Design review of an antibody Fv against a SUI1 domain-containing protein

The target was a eukaryotic SUI1 domain-containing protein.

Target sequence: MVDIDIQIPSAFDPFAEAKDSGAPGAKEYVHIRIQQRNGKKSLTTVQGLRKEFSYEKILKDLKKEFCCNGNVVQDKELGKVIQLQGDQRKNVSHFLVTAGVVKKDQIKIHGF

Starting Fv: VH: EVTLKESGPALVKPTQTLTLTCTFSGFSISELFTVAGWIRQPPGKALEWLANIFWNDDKYYNPSLKNRLTISKDTSKNQVVLTMTNMDPVDTATYYCARLGAVSFDVWGQGTMVTVSS VL: DIQMTQSPSSLSASVGDRVTITCLASEDIDVSLAWYQQKPGKAPKLLIYALNILKSGVPSRFSGSGSGTDYTLTISSLQPEDFATYYCQQSYSPSFTFGGGTKVEIK

Structure prediction before any mutation:
Amino acid sequence: MVDIDIQIPSAFDPFAEAKDSGAPGAKEYVHIRIQQRNGKKSLTTVQGLRKEFSYEKILKDLKKEFCCNGNVVQDKELGKVIQLQGDQRKNVSHFLVTAGVVKKDQIKIHGF
Amino acid sequence: EVTLKESGPALVKPTQTLTLTCTFSGFSISELFTVAGWIRQPPGKALEWLANIFWNDDKYYNPSLKNRLTISKDTSKNQVVLTMTNMDPVDTATYYCARLGAVSFDVWGQGTMVTVSS
Amino acid sequence: DIQMTQSPSSLSASVGDRVTITCLASEDIDVSLAWYQQKPGKAPKLLIYALNILKSGVPSRFSGSGSGTDYTLTISSLQPEDFATYYCQQSYSPSFTFGGGTKVEIK
């Protein structure tokens, strides 16, 4: 499985929605979002996983099971974020819960 | 290549405790996010899930059997162990161990037949 | 505990027929459904996971579909090697459950 080789316009911040959602009183959630790209397939982003988890291991398992490209990116404000090609929101949620990585009530799925 | 092999007694008397061991080859049960499970199948009948054990040692059991089941790991031997107490002739079945891939049981052992009779 | 009700319990069909097997969940299980094939004397074999994703090596005549509580395995053109028993299984809850199975017999 090859890594994502995606060119994103320099003025575009793929995590802008996540940064705008930092309201007071927000619970510690894992956020699964969809991001539309200009002329390309959408991206699914996963943000807020516990820092002690291996994001690379999680990414490897997701790419293997769902046959998709993906990458771990480092964001200055959000920390590590997993990116997956396509709309993988339901598949990621299913994996995270079934593998015991996150409880169902600690996941927020955004978009639409 | 990942393989699983069940081992234990082929014959158990009523009321005895059954202990089954599943040995993993080609894969470590210590791998993060690994889940292993046990499933049984009485002759000619449907599959019945028994228990799962997670990488973080969380354990889940079939609610109808939970008072009789114990699942554990022995990471030094790369094994998962199932114990079932108070065996009865209705518990006669083929017992399978399986690994949960990301979301489904993708690798199964060959199964071991356990007969419960006097 | 999530109950999985599978129908029919058995069916007979001819080579080339389209075969449909239904699984009903007692609550919404979203995409957390798998289908297994089991031949006599063998361990089950994973066919489809996460609702509609074919396991590597599974022929494209197999497909999965459904949503909410209603799920379907379809074999678009039945082949002689498809004689087997098929099981659905939910993994939405930590307490997994299997359907009762559907035996497919070739006429």
């Amino acid at each position: 499985m090859v890594d994502i080789d995606i060119q994103i316009p320099s003025a575009f911040d793929p995590f802008a929605e996540a940064k705008d959602s930092g309201a007071p009183g927000a619970k510690e959630y894992v956020h699964i979002r969809i991001q539309q790209r200009n002329g390309k397939k959408s991206l699914t982003t996963v943000q807020g996983l516990r820092k002690e988890f291996s994001y690379e291991k999680i990414l490897k398992d997701l790419k293997k099971e769902f046959c998709c490209n993906g990458n771990v990116v480092q964001d200055k404000e959000l920390g590590k974020v997993i990116q997956l090609q396509g709309d993988q929101r339901k598949n990621v949620s299913h994996f995270l819960v079934t593998a015991g990585v996150v409880k169902k009530d600690q996941i927020k799925i955004h978009g639409f | 290549e990942v393989t699983l092999k069940e081992s234990g007694p082929a014959l158990v008397k009523p009321t005895q405790t059954l202990t089954l061991t599943c040995t993993f080859s080609g894969f470590s049960i210590s791998e993060l996010f690994t889940v292993a499970g046990w499933i049984r199948q009485p002759p000619g009948k449907a599959l019945e899930w028994l228990a799962n054990i997670f990488w973080n040692d969380d354990k889940y059991y079939n609610p109808s059997l939970k008072n009789r089941l114990t699942i554990s790991k022995d990471t030094s031997k790369n094994q998962v162990v199932l114990t079932m107490t108070n065996m009865d002739p209705v518990d006669t079945a083929t017992y399978y161990c399986a690994r949960l891939g990301a979301v489904s049981f993708d690798v199964w052992g060959q199964g071991t037949m356990v007969t419960v009779s006097s | 505990d999530i109950q999985m009700t599978q129908s029919p319990s058995s069916l007979s069909a001819s080579v080339g027929d389209r075969v449909t097997i239904t699984c009903l969940a007692s609550e919404d299980i979203d995409v957390s459904l798998a289908w297994y094939q089991q031949k006599p004397g063998k361990a089950p074999k994973l066919l489809i996971y996460a609702l509609n994703i074919l396991k590597s090596g599974v022929p494209s005549r197999f497909s999965g579909s459904g949503s909410g509580t209603d799920y379907t395995l379809t074999i678009s053109s039945l082949q002689p090697e498809d004689f087997a028993t098929y099981y659905c299984q939910q993994s939405y809850s930590p307490s997994f459950t299997f359907g009762g199975g559907t035996k497919v017999e070739i006429k």

All structures and binding effects described here were predicted by computation, not measured.

1. With heavy-chain F54H (numbering is sequential along each chain), binding was predicted to improve. In CDR-H2, Phe54 had rested against target Ala99 and Gly100, whereas histidine only grazed them and Thr98. A smaller, more polar ring may have suited this helix end, though the contacts alone did not explain the gain. This mutant became the current lead.

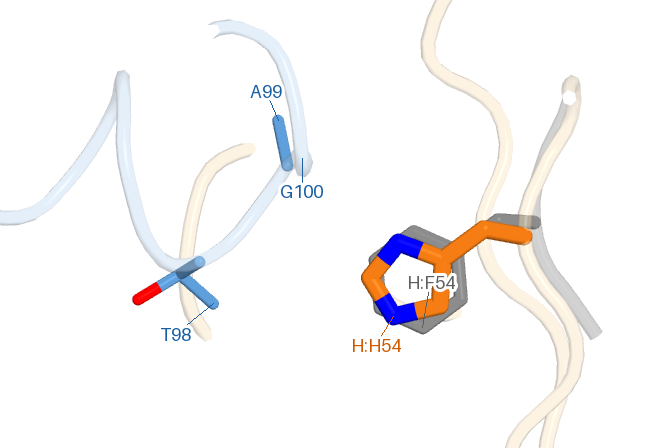
Heavy-chain F54H, with the old side chain gray, the new one orange and target Thr98, Ala99 and Gly100 blue. Dashes in these pictures mark polar contacts in a single prediction; the discussion ignores those that don't recur across predictions.

2. In silico, heavy-chain L32E/V103A lowered affinity sharply. Glu32 gained contact with target Phe53 and a hydrogen bond to the Ser54 backbone, but Ala103 lost valine's packing against target His94 and Phe95. Heavy-chain Trp55 also traded its Phe53 contact and Ala99 hydrogen bond for packing against target Ala99 and Gly100. Neither edit was kept.

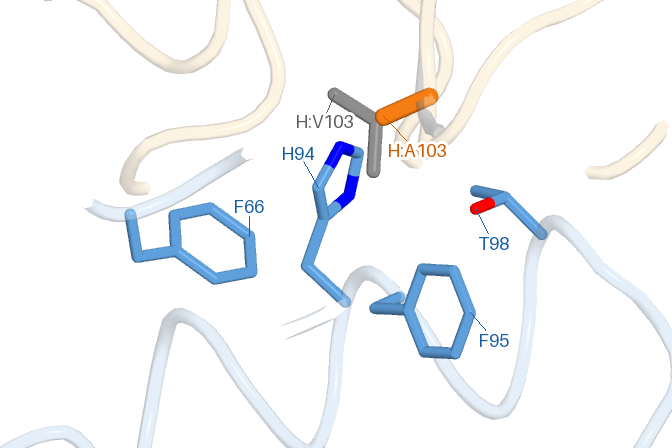
Heavy-chain V103A beside target Phe66, His94, Phe95 and Thr98.

3. Predicted affinity for heavy-chain V35Y/light-chain Y49W was severely compromised. Val35 had touched target Ala99, while framework Tyr49 had lain against target Glu65 and hydrogen-bonded to its backbone. The larger replacements may have crowded the interface, but the mutant could not be placed reliably on the target.

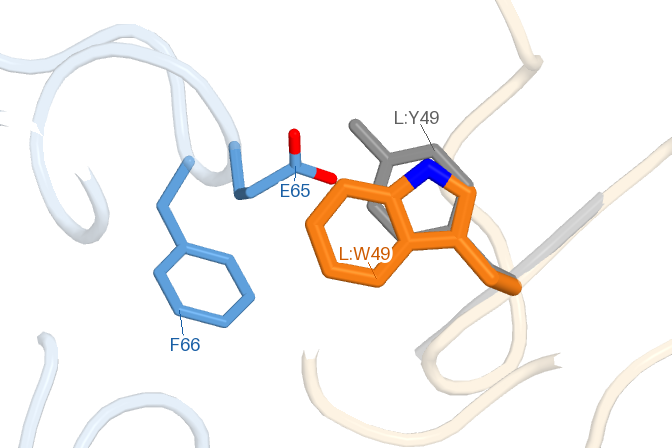
Light-chain Y49W, overlaid on the earlier design's pose, near target Glu65 and Phe66.

4. When heavy-chain W55V/light-chain Y49H was introduced, modelled binding weakened greatly. Trp55 had packed against target Phe53 and bonded to the Ala99 backbone. Valine has neither a ring nor a side-chain donor, and His49 may have fallen short of target Glu65. Without a dependable pose, both explanations remained conjecture.

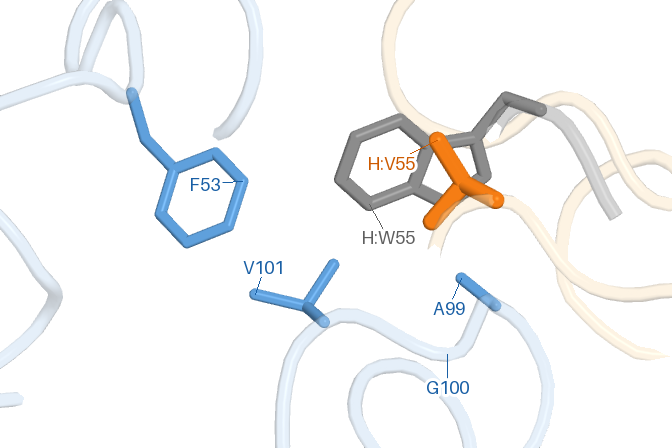
Heavy-chain W55V with target Phe53, Ala99, Gly100 and Val101.

5. In silico, light-chain D30E/S32G raised affinity. In CDR-L1, the longer Glu30 still touched target Lys90 but moved its salt bridge from that lysine to Lys104. Gly32 gave up serine's hydrogen bond and packing with target His94. Either the new pairing or the extra room could have helped, and both edits entered the current lead.

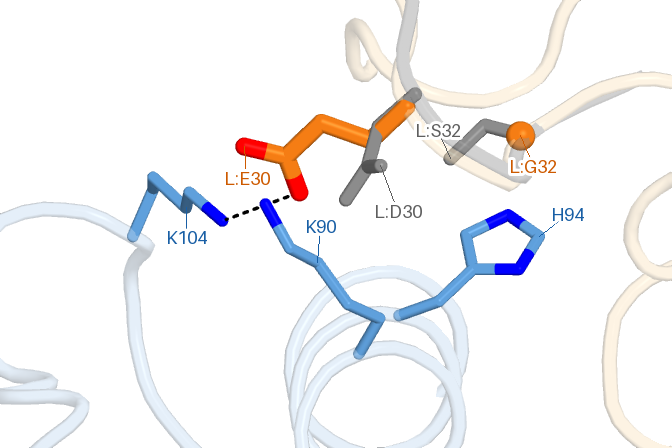
Light-chain D30E/S32G with target Lys90, His94 and Lys104.

6. Computed affinity for light-chain Y49F was reduced. The ring still lay against target Glu65, but without the hydroxyl it could not hydrogen-bond to that residue's backbone. This single edit suggested that the bond contributed beyond the packing, and Tyr49 stayed.

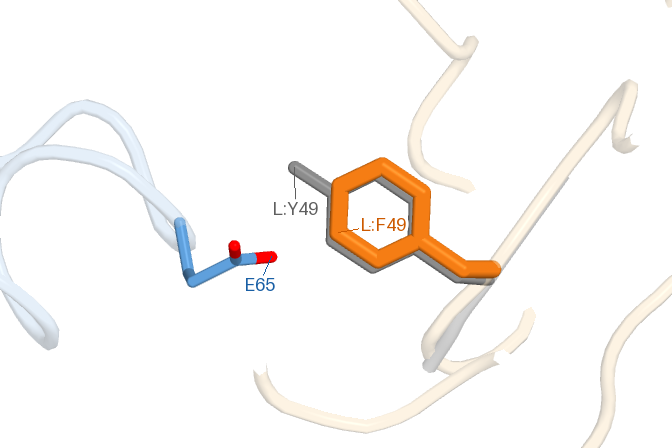
Light-chain Y49F beside target Glu65.

7. With heavy-chain A102Q/light-chain Y92E, binding was predicted to weaken markedly. Gln102 kept alanine's contacts with target Glu65 and Phe95 and also reached Asp61. Glu92 replaced tyrosine's packing against target Lys104 with a salt bridge, while light-chain Glu30 lost contact with target Lys90. Crowding in CDR-H3, or the cost of burying polar groups, may have outweighed the additions.

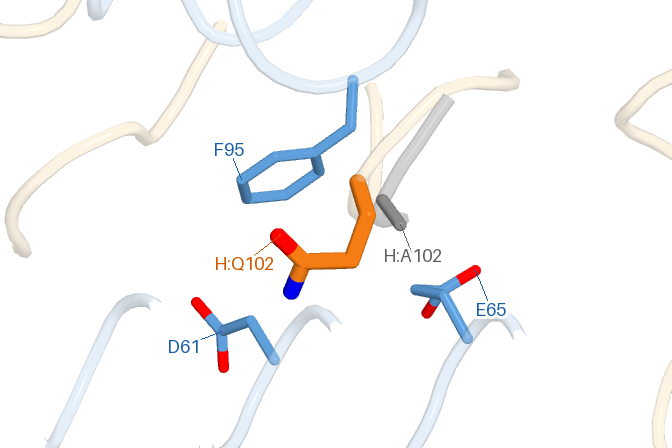
Heavy-chain A102Q with target Asp61, Glu65 and Phe95.

8. In silico, light-chain I53M left affinity about the same. Both side chains packed against target Phe66, suggesting that this CDR-L2 site accepted either hydrophobic shape. The current lead retained Ile53.

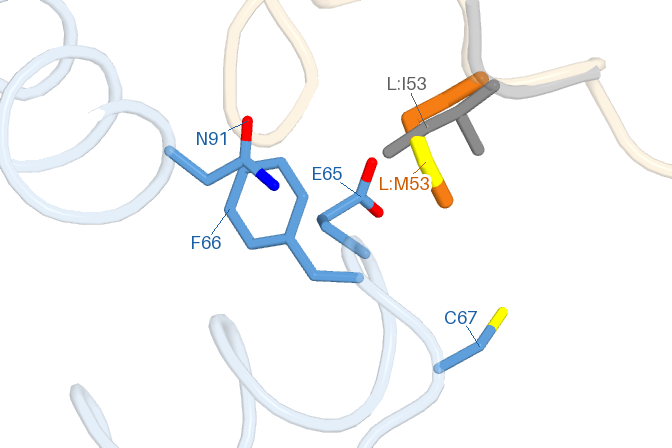
Light-chain I53M near target Glu65, Phe66, Cys67 and Asn91.

9. Predicted affinity for light-chain G32T was heavily compromised. Threonine packed against target His94, which glycine had only brushed, but neighbouring light-chain Val31 lost its own His94 contact. A branched side chain probably took up too much room here, and Gly32 stayed.

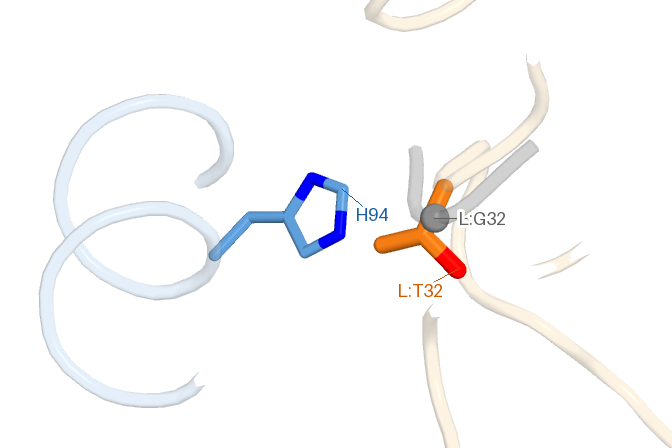
Light-chain G32T beside target His94.

10. Once heavy-chain A102G was introduced, modelled binding improved. Removing the methyl loosened contact with target Glu65 and Phe95, but the backbone of heavy-chain Val103 gained a hydrogen bond to that glutamate. Glycine's small size or flexibility plausibly let CDR-H3 settle more favorably. The edit joined the current lead.

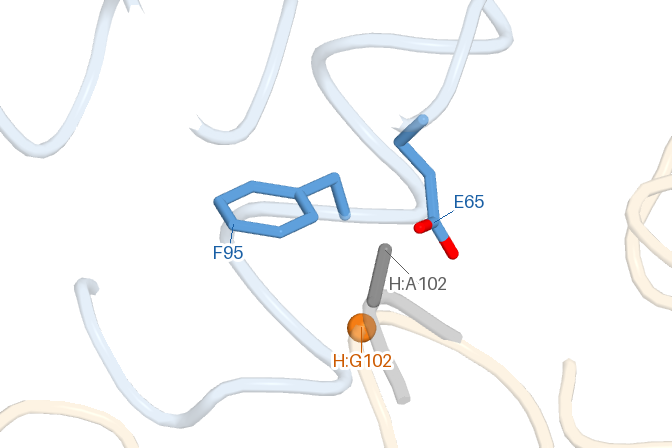
Heavy-chain A102G with target Glu65 and Phe95.

11. In silico, heavy-chain E31A/Y60I cut affinity steeply. Glu31 had packed against target Lys57 and formed a salt bridge with it, whereas Tyr60 had merely skimmed target Lys103. Neither replacement held a stable contact. Losing Glu31 seemed the likelier cause, although the edits were not tested separately.

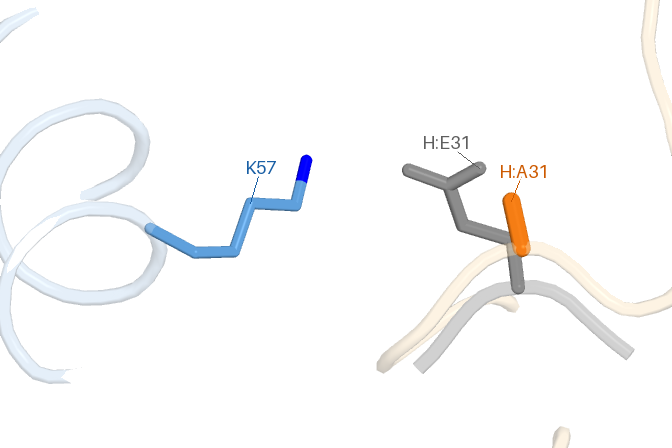
Heavy-chain E31A beside target Lys57.

12. Computed affinity for heavy-chain V103P/light-chain Y92Q was diminished. Proline, which has no backbone NH, lost the hydrogen bond to target Glu65 and the packing against Phe95 and Thr98, keeping only His94. Gln92, like tyrosine in the current lead, scarcely reached the target, so suspicion fell on proline. A new backbone hydrogen bond between light-chain Ser91 and target His94 apparently did not compensate.

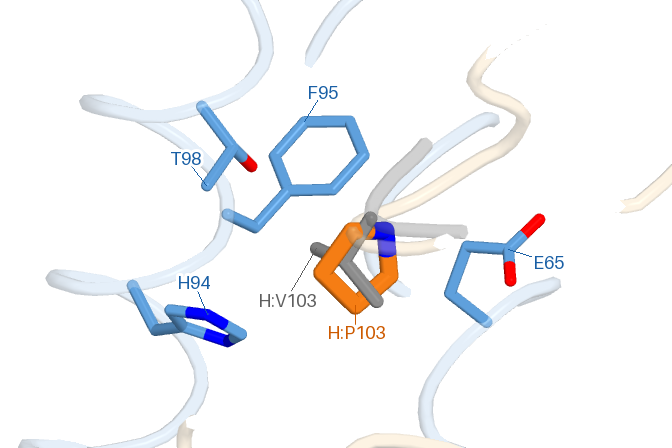
Heavy-chain V103P with target Glu65, His94, Phe95 and Thr98.

13. With heavy-chain L32Y, binding was expected to stay about the same. Leucine had rested against target Lys57 and tyrosine only grazed it, implying that this CDR-H1 contact mattered little. Leu32 was retained.

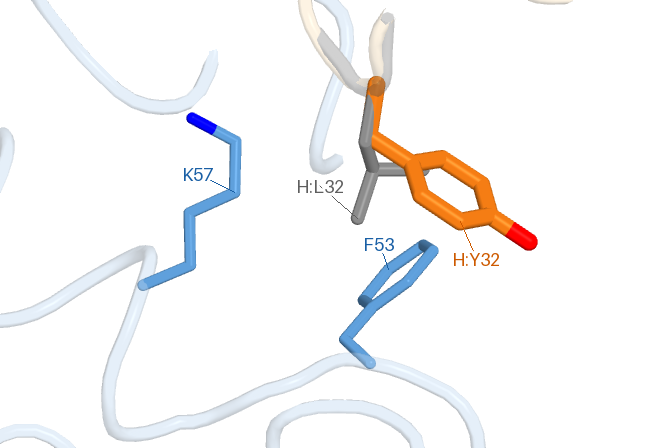
Heavy-chain L32Y near target Phe53 and Lys57.

14. In silico, heavy-chain V103A/light-chain E30D lowered affinity. Ala103 preserved the backbone hydrogen bond to target Glu65 but lost packing against His94, Phe95 and Thr98. Glu30 by now only brushed target Lys90 and Lys104, and Asp30 restored the Lys90 packing and salt bridge. Heavy-chain Gly102 also gained a backbone hydrogen bond to target Thr98. The missing valine contacts probably outweighed these gains.

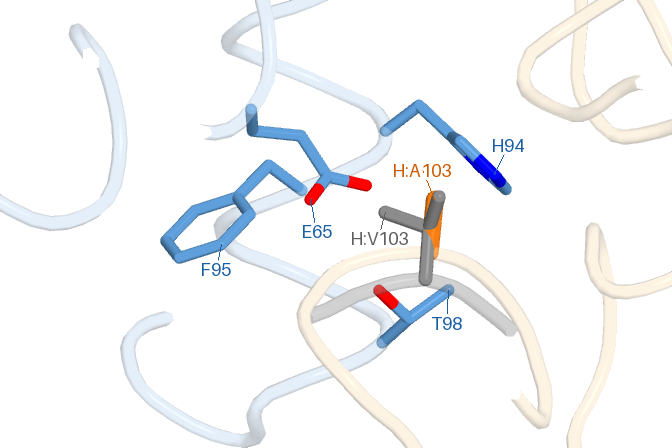
Heavy-chain V103A with target Glu65, His94, Phe95 and Thr98.

15. Predicted affinity for heavy-chain W55G was greatly impaired. Glycine lost both the packing against target Phe53 and the bond to the Ala99 backbone. Target Lys57 also lost its salt bridge with heavy-chain Glu31 and its contact with heavy-chain Leu32, suggesting that the indole helped seat CDR-H1. A new hydrogen bond from heavy-chain Asn56 to the target Gly100 backbone did not rescue the mutant.

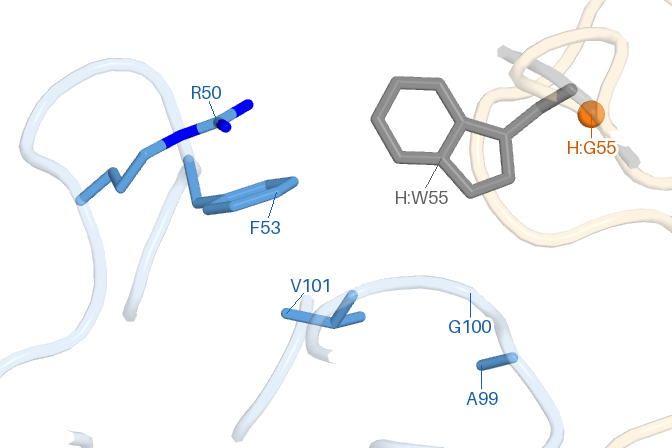
Heavy-chain W55G with target Arg50, Phe53, Ala99, Gly100 and Val101.

The best design was mutant 10, carrying heavy-chain F54H/A102G and light-chain D30E/S32G. It was predicted to bind far better than the starting Fv, with a confidently modelled interface.

Final Fv: VH: EVTLKESGPALVKPTQTLTLTCTFSGFSISELFTVAGWIRQPPGKALEWLANIHWNDDKYYNPSLKNRLTISKDTSKNQVVLTMTNMDPVDTATYYCARLGGVSFDVWGQGTMVTVSS VL: DIQMTQSPSSLSASVGDRVTITCLASEDIEVGLAWYQQKPGKAPKLLIYALNILKSGVPSRFSGSGSGTDYTLTISSLQPEDFATYYCQQSYSPSFTFGGGTKVEIK

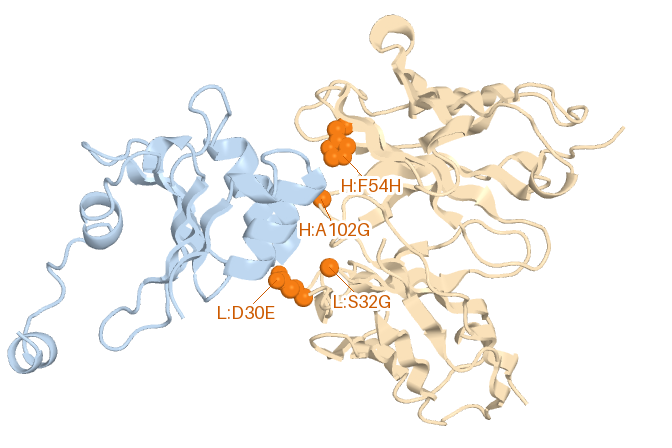
The final complex, with the target pale blue, the binder pale orange and side chains changed from the start as orange spheres.

The predictions favored heavy-chain Trp55 against target Phe53 and light-chain Tyr49 against target Glu65, each combining an aromatic ring with a hydrogen bond to the target backbone. Paired edits also pointed, less firmly, to an acid at heavy-chain 31 for target Lys57 and to valine at heavy-chain 103 for target His94, Phe95 and Thr98. Heavy-chain Phe33, never edited, covered target Phe53, Lys57, Ile58 and Val101.

Around these anchors, the models preferred histidine at heavy-chain 54, glycine at heavy-chain 102, and light-chain Gly32 together with Glu30. Light-chain 53 tolerated methionine, and heavy-chain 32 tyrosine. The predictions argued against trimming the anchors, placing threonine at light-chain 32 and, more tentatively, adding bulk at heavy-chain 35 or 102 or light-chain 49. An extra salt bridge was no guarantee of better predicted binding.